Side-chain swaps in a minibinder designed against COMM domain containing 4

Target, COMM domain containing 4 from jawed vertebrates (possibly a single domain of the protein): RFRFCGDLDCPDWVLAEISTLAKISSVKLKLICAQVLRDLLGEAIEYDKILKLTSDAKLESGDVKATIAVLGFILSSAAKHNVDSESLSSELQQLGLPKELKQAQALMNTLL

Starting binder, 71 residues: PPPMSPKTALVLAVFLASAPLIIPALQRLRKARRMERDGDDDGEEGRRRARRLRREARRLLRKALKLLDAV

Backbone model:
């Protein structure tokens, strides 16, 4: 029962993928996040680049694709349901994402 | 459950904290797509508005990319 899910339960696959984010290195996650944004811009996702630069992690191409999908789902679903960023951060924290989300949001607001 | 590394948590938090840029951009893209699909038959004003919405959405998304690169 989450507003970003349209007042429905969070899908099980989303919960599962959120729990795997802890396994991703900061370098790999930054690359994946950049590719999510490029996909939203209409650009092709460079899976081989991500896999080549992260070969030292125990992640397969399926894991990279799933991580891209969950991050894209979160943002697209929030946009579809008109959920603002503060509400989204609170709901993601309930789903197990780090509480530092609100702190990072405040810092980013000073930079925007 | 294993704790997320502080650096990974920071990257994720910054990416999701960019939602004030990304969510409005996606809403503009959805509106632009709707205007092109449902637009009136002489369509030039609808096409002009759709192009403006896409341009604004791309600007917001590129700004989000720039912020992510700073992490």
């Amino acid at each position: 029962r989450f507003r970003f899910c349209g007042d429905l339960d969070c899908p099980d696959w989303v919960l599962a993928e959120i729990s795997t984010l802890a396994k991703i290195s900061s370098v790999k996650l930054k690359l994946i996040c950049a590719q999510v944004l490029r996909d939203l811009l209409g650009e092709a996702i460079e899976y081989d680049k991500i896999l080549k630069l992260t070969s030292d992690a125990k992640l397969e191409s399926g894991d990279v694709k799933a991580t891209i999908a969950v991050l894209g789902f979160i943002l697209s679903s929030a946009a579809k349901h008109n959920v603002d960023s503060e509400s989204l951060s609170s709901e993601l924290q309930q789903l197990g994402l780090p509480k530092e989300l609100k702190q990072a949001q405040a810092l980013m607001n000073t930079l925007l | 459950p294993p704790p997320m590394s502080p650096k990974t948590a920071l990257v994720l938090a910054v990416f999701l904290a960019s939602a004030p840029l990304i969510i409005p951009a996606l809403q503009r893209l959805r509106k632009a797509r709707r205007m092109e699909r449902d637009g009136d038959d002489d369509g030039e004003e609808g096409r002009r508005r759709a192009r403006r919405l896409r341009r604004e959405a791309r600007r917001l998304l590129r700004k989000a990319l720039k912020l992510l690169d700073a992490v």

The site was a largely hydrophobic, mostly helical surface. The binder's first helix ran along target residues including L21, L29, L71, L75, A79, L101 and M108, while its second helix lay against target K30, C33, A34, L37, L40 and L41. All structures and outcomes described here are predictions from a structural model, plausible but untested by experiment.

Variant 1. The swap R58K altered a second-helix arginine that rested against target L41. Once it was introduced, the binder was predicted to bind neither more nor less tightly, and the starting design was retained. Lysine also lay against L41, probably because both residues offer a leucine the same kind of aliphatic stem.

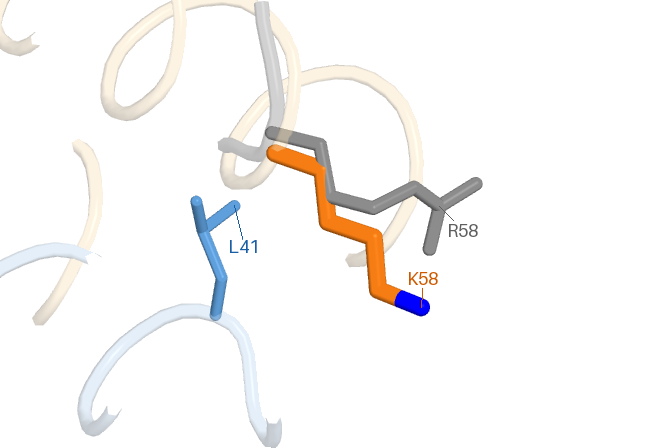
Binder swap R58K beside target L41, with the old side chain in gray, the new one in orange and target residues in blue. Throughout, dashed lines are the polar contacts of just the one model drawn; only those that persist from model to model count as bonds in the text.

Variant 2. L67A shortened a second-helix leucine that contacted target M108. The swap had no appreciable effect on predicted binding and was not kept. Alanine only grazed M108, which suggested that the leucine's contact had contributed little.

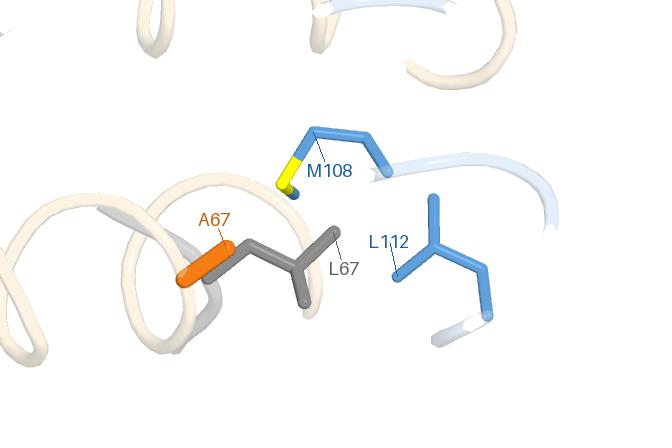
Binder swap L67A, with target M108 and L112.

Variant 3. A13F and P20L enlarged two first-helix residues, an alanine that sat on target L101 and a proline that sat on target S85. What followed for modelled binding was impairment, and the pair was discarded. F13 spread over target P98, E100, L101 and A104, and L20 reached target L112 as well as S85. The wider contact thus brought no benefit. The ring may have crowded the surface, or losing proline may have changed the shape of the helix, but the two swaps were not tested apart.

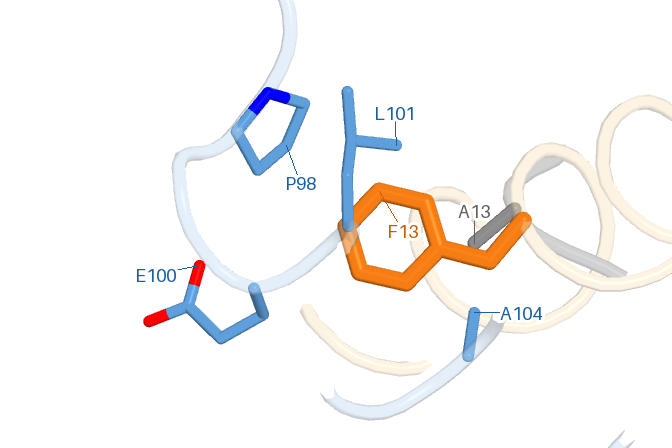
Binder swap A13F, with target P98, E100, L101 and A104.

Variant 4. L29M replaced a leucine in the binder's first helix that only brushed target L40. With methionine in place, the binder was expected to be no tighter and no weaker, so the swap was dropped. The new side chain was equally marginal to L40, consistent with a peripheral position that accepts either hydrophobic residue.

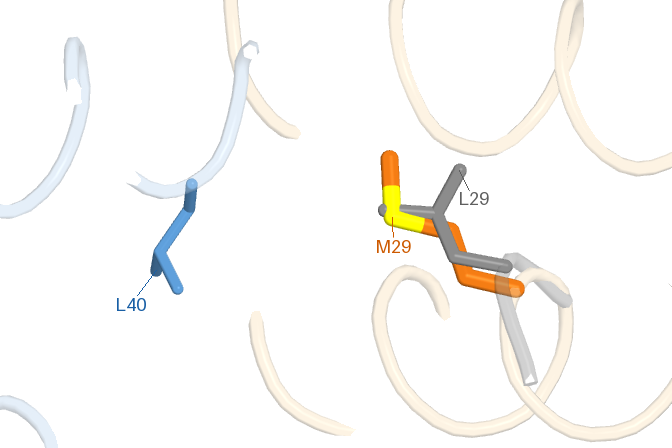
Binder swap L29M, with target L40.

Variant 5. Q27N trimmed a first-helix glutamine that lay against target A79 and hydrogen-bonded to both the A79 backbone and target N82. The computed effect on binding was neutral, and glutamine stayed. Asparagine lost those hydrogen bonds and scarcely reached A79. Elsewhere, binder L12, A13 and L26 gained contacts with target L101, A104 and S76, respectively, while binder A17, L21 and R30 lost theirs with target A104, L112 and K80. Either these shifts compensated or the hydrogen bonds had been worth little.

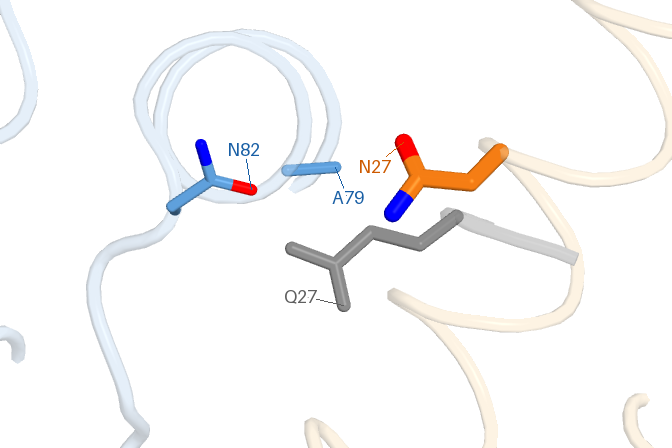
Binder swap Q27N, with target A79 and N82.

Variant 6. The binder was changed by L21V, at a first-helix leucine that touched target L112. Predicted binding was impaired, and the swap was rejected. Valine made no stable contact with the target, and binder A64 came away from target L37. Shorter reach may have mattered, although variant 5 had lost the L112 contact without penalty, so valine's poorer fit to a helix was another possible cause.

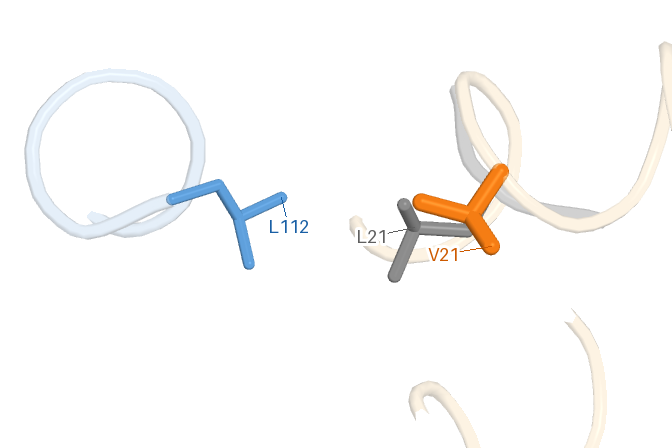
Binder swap L21V, with target L112.

Variant 7. L67I exchanged the second-helix leucine next to target M108 for its isomer. Once it was introduced, the model indicated a tighter binder, and this variant became the best design so far. Isoleucine lay against M108 just as leucine had, so the contacts did not explain the gain. Since alanine had been neutral here, the particular shape of isoleucine seemed more relevant than side-chain size.

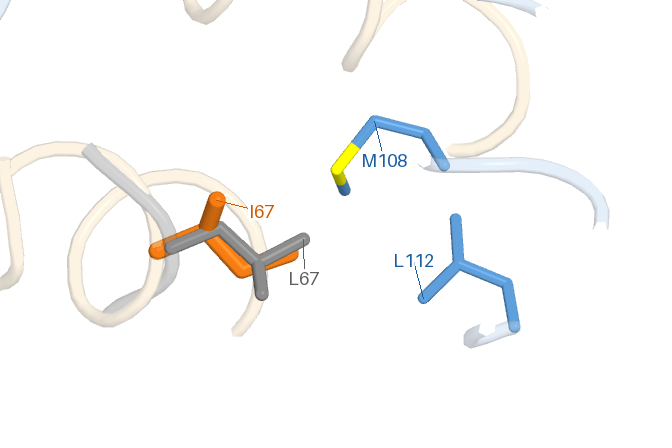
Binder swap L67I, with target M108 and L112.

Variant 8. On the L67I background, L12V shortened a first-helix leucine that lightly touched target L21, L29, L71, L97, P98 and L101. The swap was predicted to be unfavorable for binding and was not carried forward. Valine settled against target L29 and L97. It was probably too short to span the hydrophobic hollow that leucine had loosely occupied.

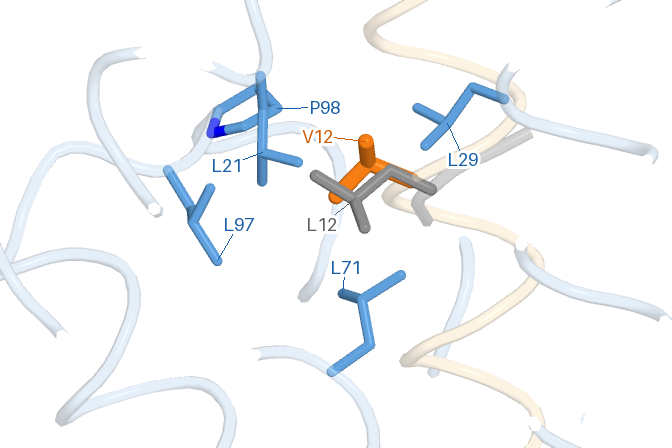
Binder swap L12V, with target L21, L29, L71, L97 and P98.

Variant 9. L12F placed an aromatic ring in the same leucine-lined hollow. The consequence for computed binding was impairment, and leucine was retained. Phenylalanine pressed on target L21, L29, L71, L97 and L101, and binder V14 gained a contact with target M108. However, binder A9, A13 and F15 lost contact with target P98, L101 and V36, respectively. The ring may have filled the hollow at the cost of displacing its neighbors. Together with the valine result, this pointed to a preference for leucine's intermediate size.

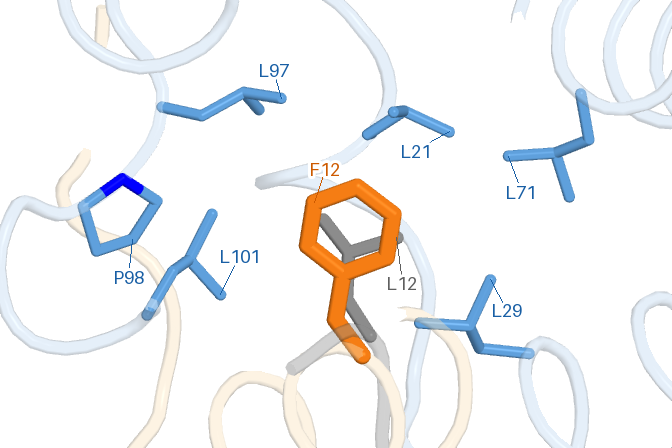
Binder swap L12F, with target L21, L29, L71, L97, P98 and L101.

Variant 10. K7R replaced a first-helix lysine that made glancing contact with target S26. With arginine introduced, predicted affinity stayed about level with the best design so far, which remained unchanged. Arginine also merely skimmed S26, as might be expected of a like-charged replacement at the edge of the site.

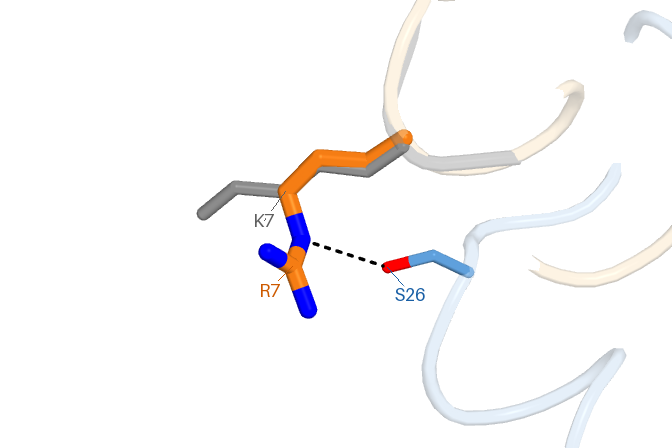
Binder swap K7R, with target S26.

Variant 11. T8D was combined with L65M. T8, early in the first helix, hydrogen-bonded to the backbone of target I24 and S26, while L65, in the second helix, lay across target A34, L37 and R38. The pair was unfavorable for modelled binding and was set aside. D8 contacted target S25 and S26 and kept the S26 hydrogen bond but lost the one to I24, and M65 no longer touched R38. A carboxylate cannot donate a hydrogen bond as threonine's hydroxyl can, which may explain the lost link, although either swap could have caused the decline.

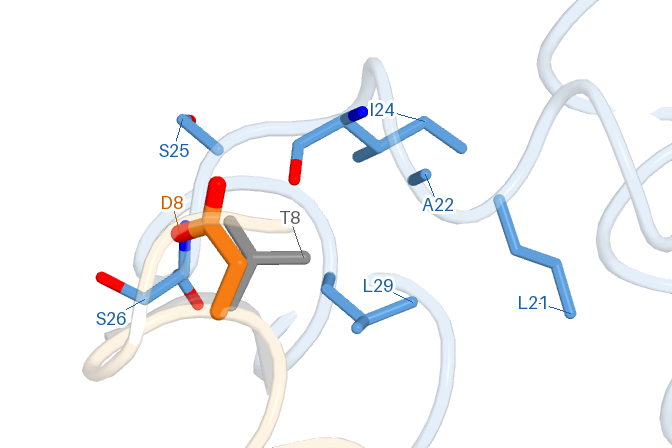
Binder swap T8D, with target L21, A22, I24, S25, S26 and L29.

Variant 12. The binder was changed near the end of its second helix by L68I and D69N. L68 rested on target K30, C33 and A34, and D69 formed a backbone hydrogen bond with K30. Predicted binding was enhanced, and both swaps joined L67I in the best design so far. I68 kept C33 and A34 but not K30, and N69 preserved the hydrogen bond. Binder A9, L21 and L65 lost contact with target P98, L112 and R38, respectively. These contacts offered no clear reason for the improvement, and neither swap could be credited alone.

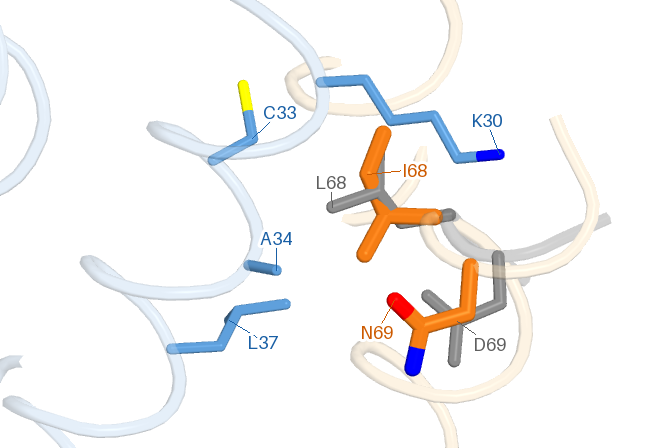
Binder swaps L68I and D69N, with target K30, C33, A34 and L37.

Variant 13. T8E and R30Q altered both ends of the first helix, where T8 hydrogen-bonded to the backbone of target I24 and S26 and R30 leaned on target K80. Once they were introduced, the binder was predicted to be much weaker, and neither was kept. Like aspartate, E8 lay against target S25 and S26 and bonded to S26 but not I24. Q30 only brushed target S76, A79 and K80. Binder Q27 gained a hydrogen bond to the target A79 backbone, while binder I23 left target A78. The repeated pattern suggested that an acid suits position 8 poorly, though R30Q may have shared responsibility.

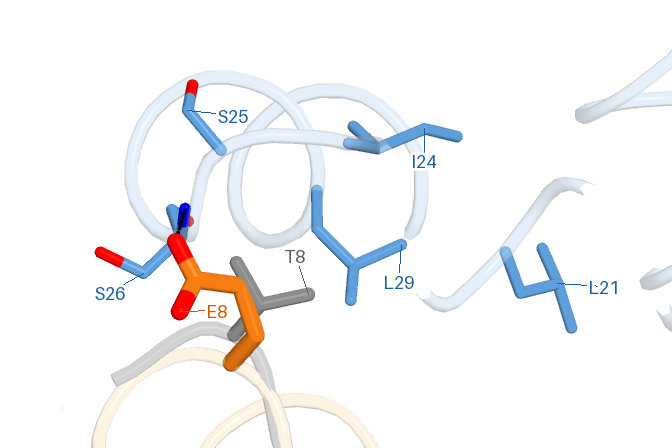
Binder swap T8E, with target L21, I24, S25, S26 and L29.

Variant 14. A13T modestly enlarged the first-helix alanine that sat on target L101. The swap was computed to be favorable for binding and was added to the best design so far. Threonine stayed on L101, binder L12 gained a contact with target P98, and binder A17 lost one with target Q105. A small branched side chain may have fitted this spot more snugly than alanine without the bulk of the phenylalanine in variant 3.

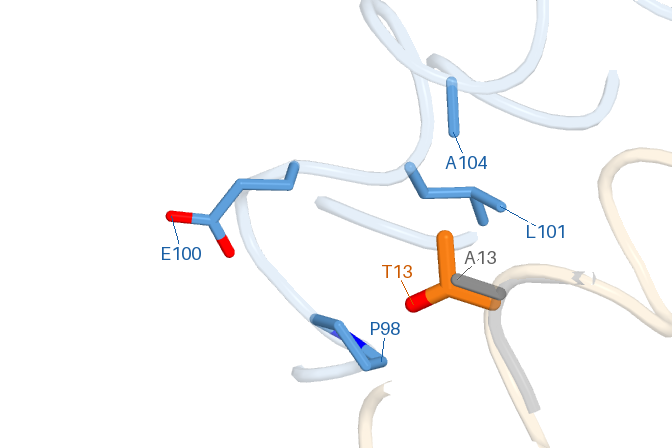
Binder swap A13T, with target P98, E100, L101 and A104.

Variant 15. A19L and I22L changed the middle of the first helix, where A19 faced target S85 and I22 lay on target L37 and L75. What followed was a large impairment of predicted binding, and both were discarded. L19 reached target L88 in addition to S85, and L22 kept the same partners as isoleucine. Binder T13 gained target A104, but binder M4, F15 and I23 lost target L21, V36 and A78, respectively. Added bulk at position 19 may have pried the helix out of place, although a contribution from I22L could not be excluded.

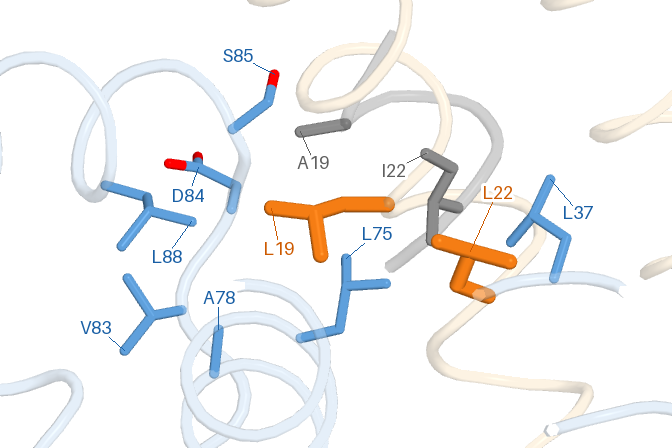
Binder swaps A19L and I22L, with target L37, L75, A78, V83, D84, S85 and L88.

Variant 16. L12F was paired with Q27F. In this background, binder L12 contacted target L21 and P98, and Q27 touched target A79 and hydrogen-bonded to target N82. With both rings introduced, the model gave a far weaker binder, and the pair was rejected. F12 lay against target L71, L92, L97 and P98, while F27 kept A79 but lost the hydrogen bond. Binder T8, A9 and T13 picked up contacts, whereas V11, I23 and R30 lost target S26, A78 and K80, respectively. The helix appeared to have shifted. L12F had already been unfavorable alone in an earlier background, but the share due to Q27F was unresolved.

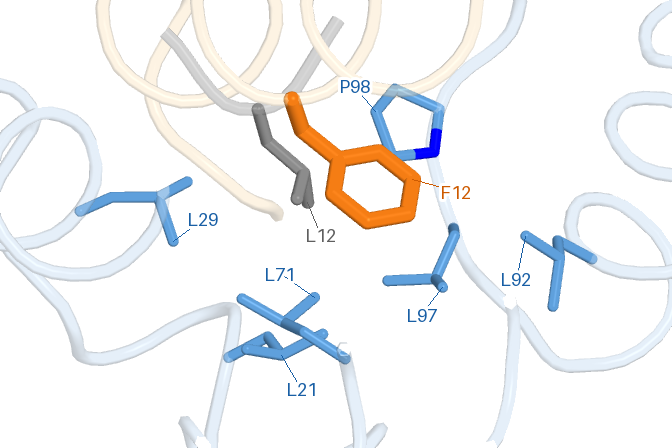
Binder swap L12F, with target L21, L29, L71, L92, L97 and P98.

Variant 17. A64M lengthened a second-helix alanine that sat against target L37. The swap was strongly unfavorable for predicted binding and was not adopted. Methionine kept L37 and extended to target M108, but binder V11, R62 and I68 lost contact with target S26, L41 and A34, respectively. The long side chain probably acted as a wedge where alanine had let the helix lie close.

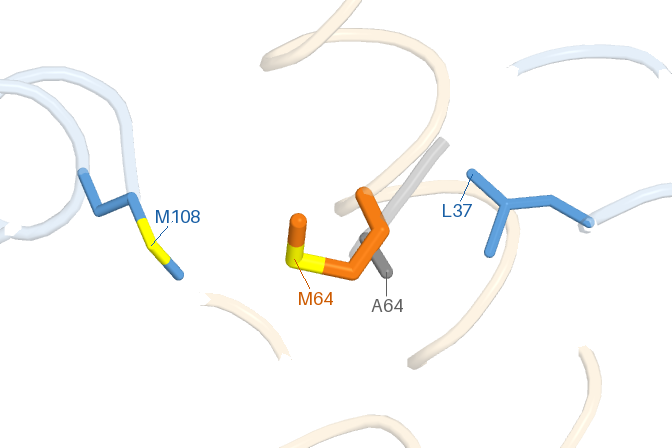
Binder swap A64M, with target L37 and M108.

The best design overall was variant 14, which carried A13T, L67I, L68I and D69N and was predicted to bind far better than the starting design, with a confidently modelled interface.

Final binder: PPPMSPKTALVLTVFLASAPLIIPALQRLRKARRMERDGDDDGEEGRRRARRLRREARRLLRKALKIINAV

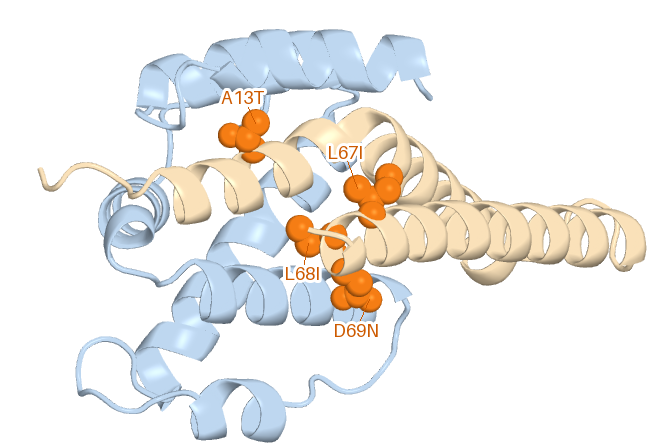
The whole final complex, with the target in pale blue, the binder in pale orange and side chains that differ from the start as orange spheres.

For this target, the predictions favored closely fitted hydrophobic side chains over added bulk. In the final model, binder F15 lay among target C33, V36, L37, L71 and L75, flanked by binder V11, L16, I22, I23 and L26, with L61 and L65 contributing from the second helix. Most of these were never varied, so their role was inferred from contacts. Among tested binder positions, the predictions favored leucine at 12 and 21, threonine at 13 against target L101, and alanine at 64 against target L37. They also favored isoleucine at 67, although it had no steady target contact in the final model, and I68 with N69 as a pair near target K30, C33 and A34. Threonine at 8 supplied hydrogen bonds to the backbone of target I24 and S26, while positions 7, 27, 29 and 58 tolerated conservative swaps.

The predictions argued against valine or phenylalanine at binder position 12, valine at 21 and methionine at 64. Less certainly, because these came only in paired swaps, they argued against acids at 8 and large side chains at 13 and 19. Enlarged residues often reached more of the target, but that gain tended to come with lost contacts elsewhere and weaker predicted binding.